Scientist: How does a binder grip a largely helical surface where exposed tryptophan and methionine sit among charged side chains and threonines? That is the problem at this site on a bacterial DUF2769 domain-containing protein.

The target is: MNQTTDVKVPFTRPNAKKCICWKCPVQADSECIEKNAEKMGEVMTTNFFEPDIIPGLYCSSGVAFCKDIDTSRPCICPECPVFIEYGLEKCHPTHHYCKNGRAICPF

The starting binder, a nanobody, is: QVQLQESGGGLVQAGGSLRLSCAASGNTFGIDAMGWYRQAPGKEREFVAGILDDRTWYADSVKGRFTISRDNAKNTVYLQMNSLKPEDTAVYYCAALDDETDYTYWGQGTQVTVSS

Predicted structure:
Amino acid sequence: MNQTTDVKVPFTRPNAKKCICWKCPVQADSECIEKNAEKMGEVMTTNFFEPDIIPGLYCSSGVAFCKDIDTSRPCICPECPVFIEYGLEKCHPTHHYCKNGRAICPF
Amino acid sequence: QVQLQESGGGLVQAGGSLRLSCAASGNTFGIDAMGWYRQAPGKEREFVAGILDDRTWYADSVKGRFTISRDNAKNTVYLQMNSLKPEDTAVYYCAALDDETDYTYWGQGTQVTVSS
């Protein structure tokens, strides 16, 4: 179905490991992100994987649950291995997934 | 298969320190991330600290007191526990994720008891 809003980036552990949101200026000063950083450690060291608690991979999961991020800062998503691998330049949005929601691609 | 062996647990007074070690052996080729979990009696196992390359993560309850580190040459991860509190009393488990199979290996655990 050509109007299907498919989730282009699967929410998986390999993609979470490639994700560079953890060093993104947008999240750098968020107390909410800092408080939830342990969840990334849990994702990386166990077979439990919960999308609604991971502060990252927003190109897959959608708008960030942490609201104290500074979206006026530069987005580094175009440099992300996940962005490149999945060809997200052809999708929308092409940046600030943490604010704008997950990547939606026409095909 | 991967084997994880914890050591370094014991009884310590509040305010004291312990250093836990976890040695990984066997087919460790796919092992990437390693970490520490703990389980107190009657409670669910909870995350303590994790390490992947030069990235580290800590539970809020241990930040500033515990430090995770790794010796890649020995396939060994360490947990330096300072300023210990009675609420840190638990069995501490080492965990290692095999990135190829998405399988998590667990050690047998080492008891840490902090007396007041």
């Amino acid at each position: 179905m050509n109007q299907t809003t498919d989730v282009k980036v699967p929410f998986t552990r390999p993609n979470a490991k490639k994700c560079i949101c953890w060093k993104c200026p947008v999240q750098a000063d968020s107390e909410c992100i800092e408080k939830n950083a342990e969840k990334m450690g849990e994702v990386m060291t166990t077979n439990f994987f919960e999308p609604d608690i991971i502060p990252g991979l927003y190109c897959s999961s959608g708008v960030a649950f942490c609201k104290d991020i500074d979206t006026s800062r530069p987005c580094i998503c175009p440099e992300c291995p996940v962005f490149i691998e999945y060809g997200l330049e052809k999708c929308h949005p092409t940046h600030h997934y943490c604010k704008n929601g997950r990547a939606i691609c026409p095909f | 298969q991967v084997q994880l062996q914890e050591s370094g647990g014991g009884l310590v007074q509040a305010g004291g320190s312990l250093r836990l070690s976890c040695a990984a052996s066997g087919n460790t080729f796919g092992i990437d991330a390693m970490g520490w979990y703990r389980q107190a009696p009657g409670k669910e196992r909870e995350f303590v600290a994790g390490i992947l390359d030069d990235r580290t993560w800590y539970a809020d309850s241990v930040k500033g007191r515990f430090t995770i580190s790794r010796d890649n040459a020995k396939n060994t991860v360490y947990l330096q526990m300072n300023s210990l509190k009675p609420e840190d009393t638990a069995v501490y488990y080492c965990a290692a994720l095999d990135d190829e199979t998405d399988y998590t290996y667990w050690g047998q655990g080492t008891q840490v008891t902090v007396s007041s």

Colleague: It has to cover the greasy groups while leaving the polar ones with partners or water. All structures here are computed, and each mutation's effect is inferred from a model's assessment of the interface, not measured. Numbering runs sequentially along each chain, with no antibody scheme.

Scientist: Taking the starting design as the running best, what does D102N do?

Colleague: The binder's Asp102, in CDR3, forms a salt bridge with the target's Arg13. Predicted affinity is about the same after the mutation, so it is not kept. Asn102 hydrogen-bonds to the same arginine, which may make up for the lost charge pair.

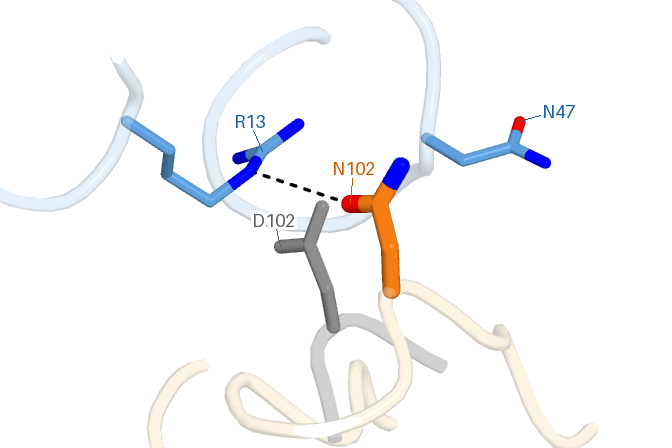
D102N near target Arg13 and Asn47, with the old side chain gray, the new one orange and target residues blue. The close-ups each come from a single predicted structure, whose polar contacts are dashed; only those that persist from model to model count as bonds in the text.

Scientist: And L97P, in the same loop?

Colleague: Leu97 rests against the target's Arg13 and Thr45. Proline is predicted to stabilize the complex, and this candidate becomes the running best. Pro97 keeps both contacts and adds target Thr46, which the binder's Trp106 now also meets. The Arg13 salt bridge passes from binder Asp102 to Asp99. Proline restricts the backbone, so it may hold CDR3 in a shape that suits this surface.

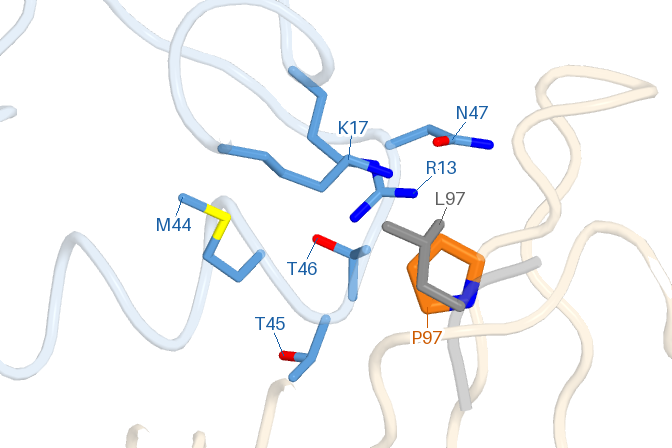
L97P with target Arg13, Thr45 and Thr46.

Scientist: What about R55G, in CDR2?

Colleague: Arg55 lies against the target's Trp22. With glycine the nanobody is more likely to bind, by the model, so R55G is carried forward. Gly55 only grazes Trp22, but binder Trp57 gains contact with that ring and with target Ala37, while binder Leu52 meets target Met44. Removing the long arginine perhaps lets these hydrophobic neighbors settle in, although Pro97 loses its contact with Arg13.

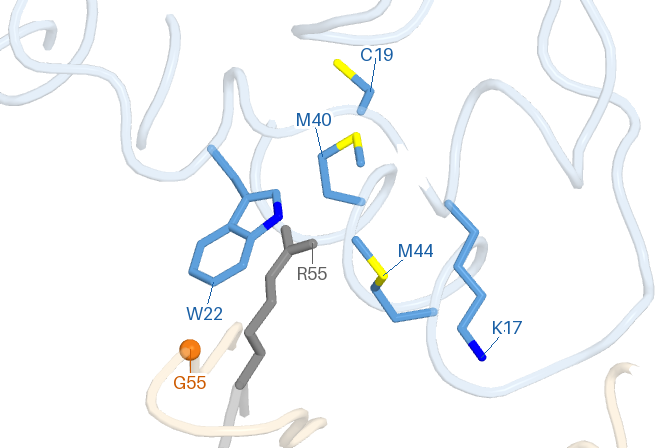
R55G with target Trp22, Met40 and Met44.

Scientist: How does W57E fare?

Colleague: Trp57, in CDR2, spans the target's Trp22, Ala37, Met40, Gly41 and Met44. Predicted affinity is far lower with glutamate, and tryptophan stays. The model cannot place this candidate reliably, so its contacts are unknown. A smaller, polar side chain presumably cannot replace a broad ring over such a nonpolar patch.

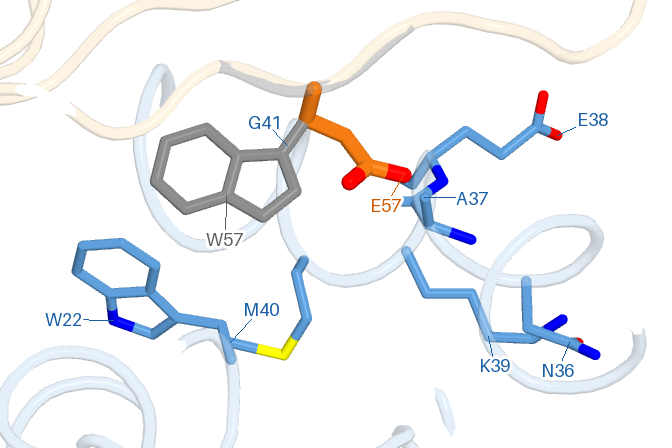
W57E laid onto the earlier design's pose, with target Trp22, Ala37, Met40 and Gly41.

Scientist: What happens with D32P, in CDR1?

Colleague: Asp32 pairs with the positive charge of the target's Lys17. The mutation is predicted to be harmful and is dropped. Pro32 makes no lasting contact, and binder Asp99 loses both its bridge to Arg13 and its packing against Lys17. The missing charge is a likely cause, though proline could also distort the loop.

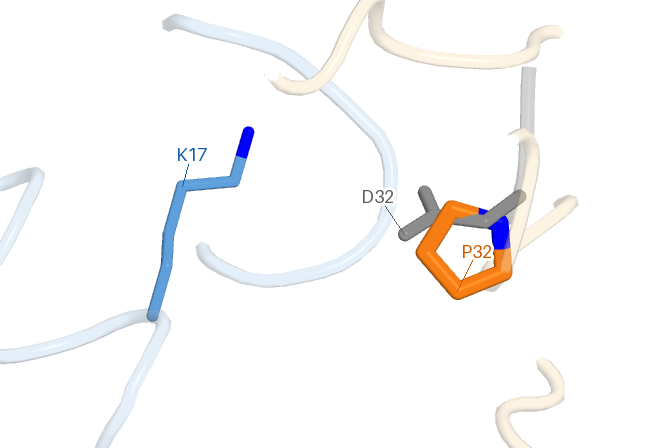
D32P beside target Lys17.

Scientist: And L52F, back in CDR2?

Colleague: Leu52 sits against the target's Lys17 and Met44. Predicted affinity is higher with phenylalanine, which joins L97P and R55G in the running best. Phe52 touches the same residues, and the neighboring Asp53 gains a salt bridge to target Lys23. The larger ring plausibly covers the methionine and the lysine's hydrocarbon stem more fully.

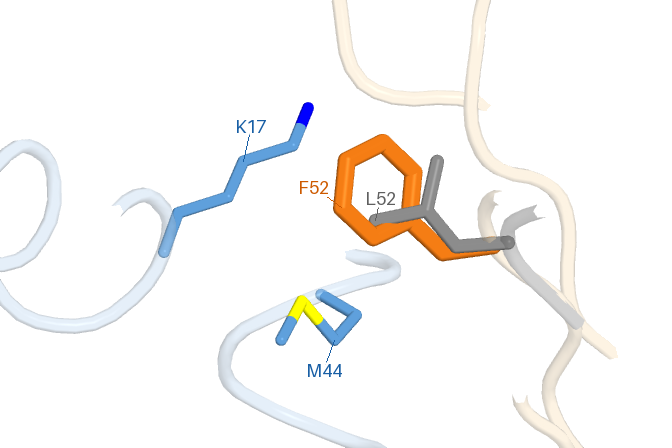
L52F with target Lys17 and Met44.

Scientist: What does D102H do in this background?

Colleague: By now Asp102 only brushes the target's Asn47. The histidine candidate is less likely to bind, by the model, so aspartate remains. His102 brushes Asn47 too, and the contacts do not explain the difference.

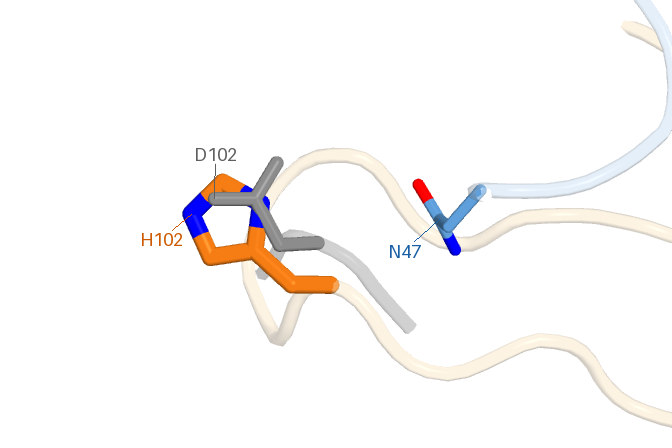
D102H beside target Asn47.

Scientist: Y58F removes a hydroxyl from CDR2. Does that matter?

Colleague: Tyr58 has only glancing contact with the target's Ala37 and Glu38. The change is predicted to be harmless but brings no gain, so the running best stands. Phe58 just reaches Glu38, and the hydroxyl seems to contribute little to the interface.

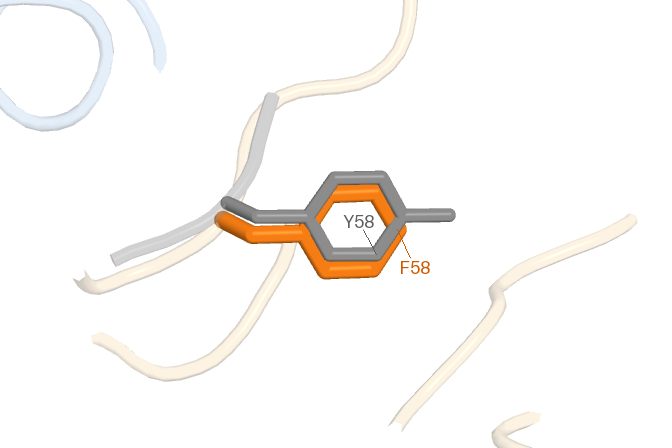
Y58F, with no target residue close enough to be drawn.

Scientist: And A59F, next door?

Colleague: Ala59 scarcely reaches the target's Glu38. Predicted affinity hardly moves, and alanine is retained. Phe59 does lie against Glu38, but an aromatic ring may gain little from a charged, probably well-hydrated partner. Added contact need not mean added stability.

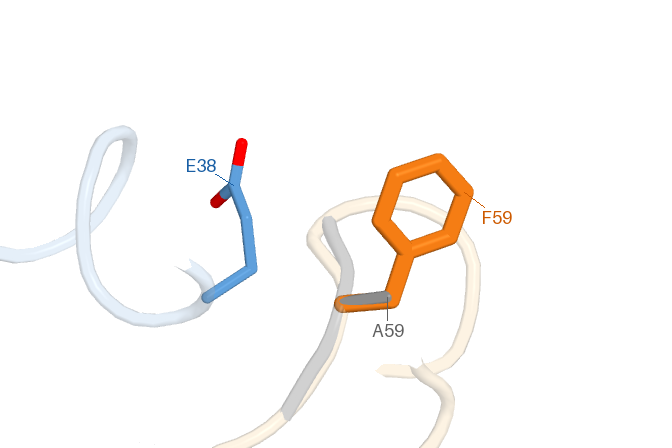
A59F beside target Glu38.

Scientist: What about P97N?

Colleague: Pro97 nestles against the target's Thr45 and Thr46. Asparagine is predicted to destabilize the complex and is not adopted. Asn97 keeps Thr45 and hydrogen-bonds to Arg13, but binder Asp99 loses its bridge to that arginine, and both Asp99 and Phe52 lose packing against target Lys17. The new hydrogen bond apparently cannot repay the loss of the arrangement that proline supports.

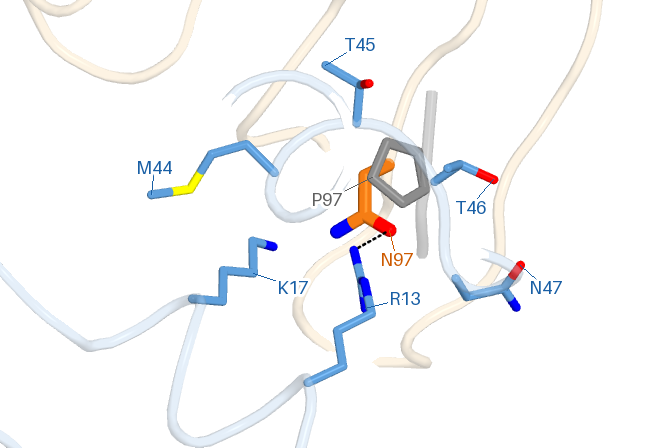
P97N with target Arg13, Lys17, Thr45 and Thr46.

Scientist: How does A96Q turn out, one position earlier in CDR3?

Colleague: Ala96 makes marginal contact with the target's Thr45. Glutamine gives lower predicted affinity, so alanine stays. Gln96 is just as marginal there, while the salt bridges from binder Asp32 to Lys17 and from binder Asp99 to Arg13 disappear. The extra bulk may displace the surrounding loops.

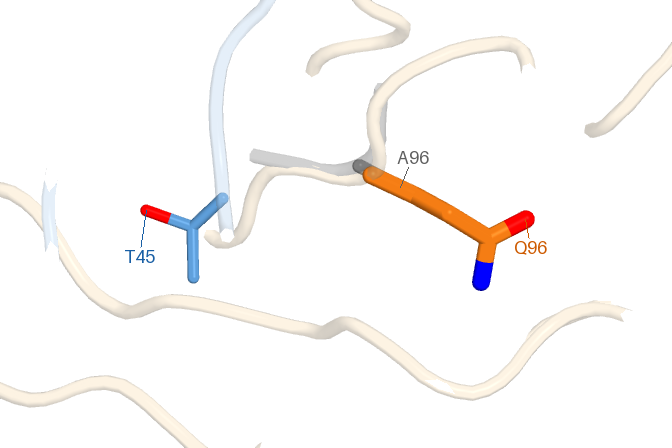
A96Q beside target Thr45.

Scientist: And G35Y, in CDR1?

Colleague: Gly35 lies just within reach of the target's Thr45. By the model, the tyrosine candidate is far less likely to bind, and it is discarded. No dependable bound arrangement emerges. One reading is that there is no room for a ring where the target helix passes over this glycine.

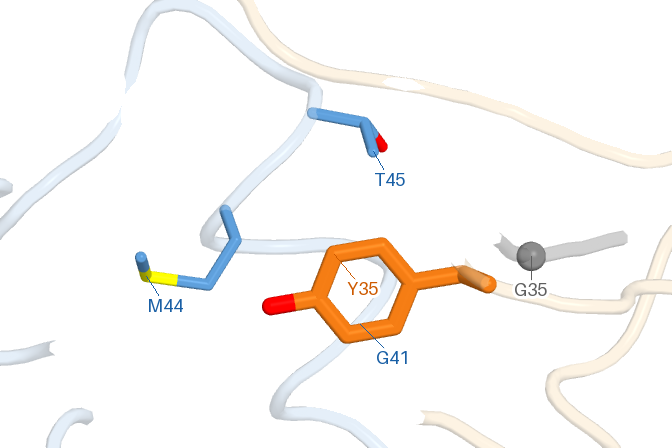
G35Y with target Gly41, Met44 and Thr45.

Scientist: What does I51Q do in CDR2?

Colleague: Ile51 also has only faint contact with target Thr45. Predicted affinity is essentially unchanged, as is the running best. Gln51 keeps that faint contact, which suggests that neither side chain does much at the interface.

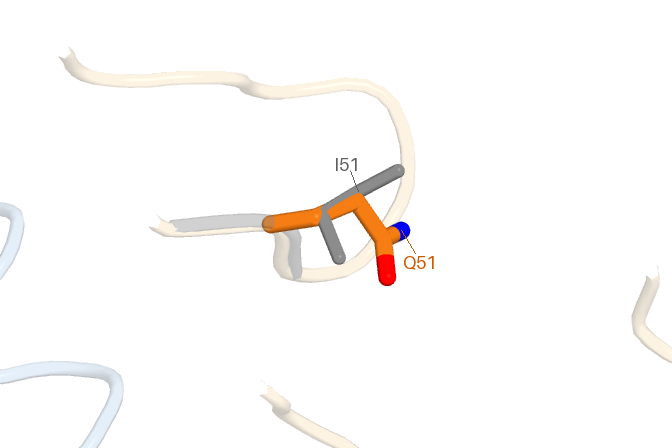
I51Q, with no target residue near enough to show.

Scientist: And D54F, in the same loop?

Colleague: Asp54 skims the target's Trp22 and Lys23. Phenylalanine is predicted to destabilize the complex severely, so it is left out. The model finds no convincing placement, and the slight original contacts do not explain so large an effect. Aspartate might support the CDR2 turn or complement the nearby lysine, but that is conjecture.

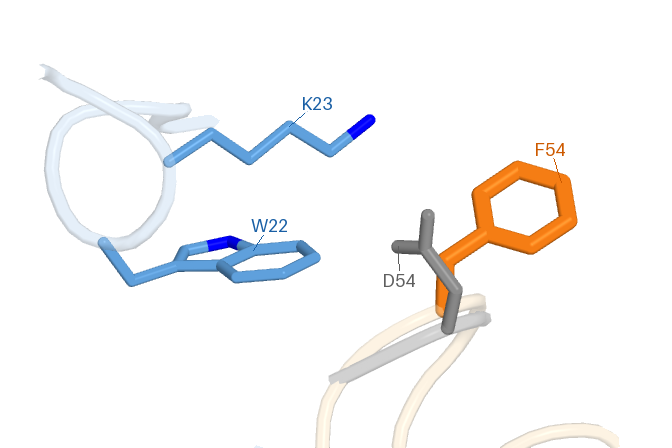
D54F laid onto the earlier design's pose, with target Trp22 and Lys23.

Scientist: What follows from D98G, in CDR3?

Colleague: Asp98 hardly meets the target, just grazing Asn47. The mutation is predicted to be harmful, and aspartate stays. Gly98 has no persistent contact, binder Asp99 loses its bridge to Arg13, and Asp99 and Phe52 lose their packing against Lys17. Glycine may loosen the loop that presents Asp99.

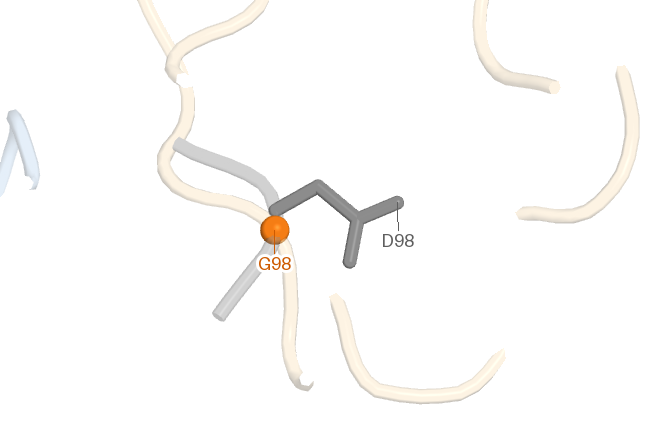
D98G, with no target residue close enough to appear.

Scientist: How about P97T?

Colleague: Pro97, again, contacts the target's Thr45 and Thr46. Predicted affinity is lower with threonine, so proline is retained. Thr97 keeps both contacts and hydrogen-bonds to target Lys17 and the Met44 backbone. However, the Arg13 bridge shifts from binder Asp99 back to Asp102, and binder Tyr103 loses its backbone hydrogen bond to Asn47. As with leucine and asparagine, the likely shortcoming is the absence of proline's backbone constraint.

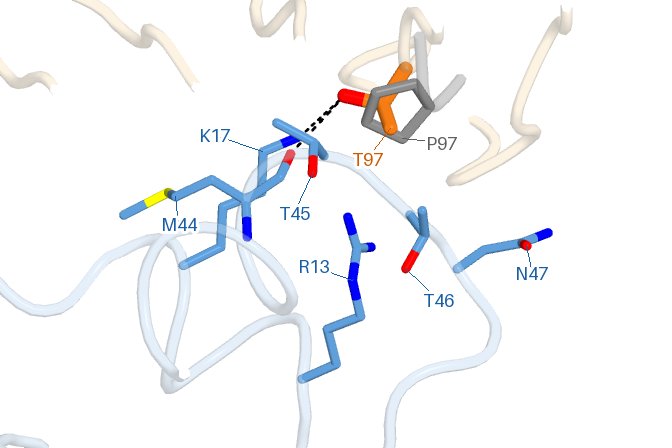
P97T with target Lys17, Met44, Thr45 and Thr46.

Scientist: What does W57Q do?

Colleague: Trp57 covers the target's Trp22 and the helix face from Ala37 to Met44. Glutamine is predicted to be very harmful and is rejected. The model again offers no trustworthy placement. Since neutral glutamine and charged glutamate both fare so poorly, losing the large aromatic surface is a better explanation than charge alone.

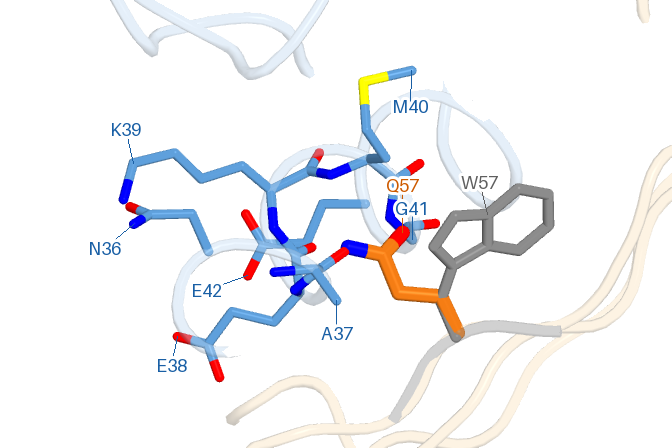
W57Q laid onto the earlier design's pose, with target Ala37, Met40 and Gly41.

Scientist: And Y58L?

Colleague: Tyr58 sits at the fringe of the target's Ala37 and Glu38. The leucine candidate is about as likely to bind, by the model, and tyrosine stays. Leu58 makes the same light contacts. Together with Y58F, this suggests that neither the hydroxyl nor the ring is needed here.

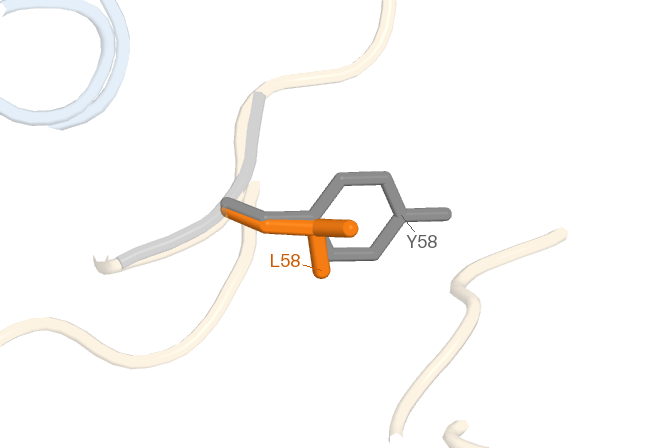
Y58L, with no target residue within drawing distance.

Scientist: Which design comes out best overall?

Colleague: The one carrying L97P, R55G and L52F. Its predicted affinity is far higher than that of the starting design, although the model is only moderately confident in the interface.

Its sequence is: QVQLQESGGGLVQAGGSLRLSCAASGNTFGIDAMGWYRQAPGKEREFVAGIFDDGTWYADSVKGRFTISRDNAKNTVYLQMNSLKPEDTAVYYCAAPDDETDYTYWGQGTQVTVSS

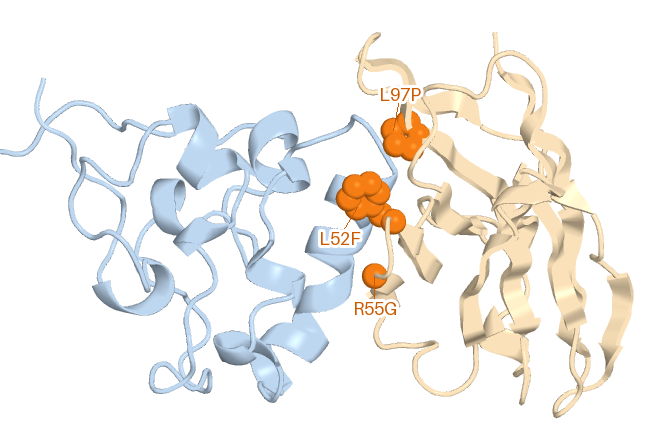
The whole final complex, with the target pale blue, the binder pale orange and the side chains that differ from the start as orange spheres.

Scientist: So what does this target want from a binder?

Colleague: The predictions favor aromatic cover for its nonpolar patch: binder Trp57 over Trp22 and the helix around Met40 and Gly41, and binder Phe52 against Lys17 and Met44. Glycine suits nearby position 55 better than arginine does. Around that patch they favor acidic binder residues facing the target's positive charges, with Asp32 at Lys17, Asp53 at Lys23, and Asp99 at Arg13 and Lys17.

At the target's Thr45 and Thr46, they favor proline in binder position 97, even over side chains that add hydrogen bonds. The binder's Tyr37, Tyr103, Thr104 and Trp106 also engage the stretch from Thr45 to Asn47, while its Phe47 lies along the helix and its Lys63 pairs with target Glu34, though no candidate tests those positions.

The predictions argue against smaller polar replacements for binder Trp57, added bulk at Gly35 or Ala96, and replacing Asp32 with proline, Asp54 with phenylalanine, Asp98 with glycine or Asp102 with histidine. Binder positions 51, 58 and 59 tolerate the mutations tried, but slight contact with the target does not by itself make a position safe to change.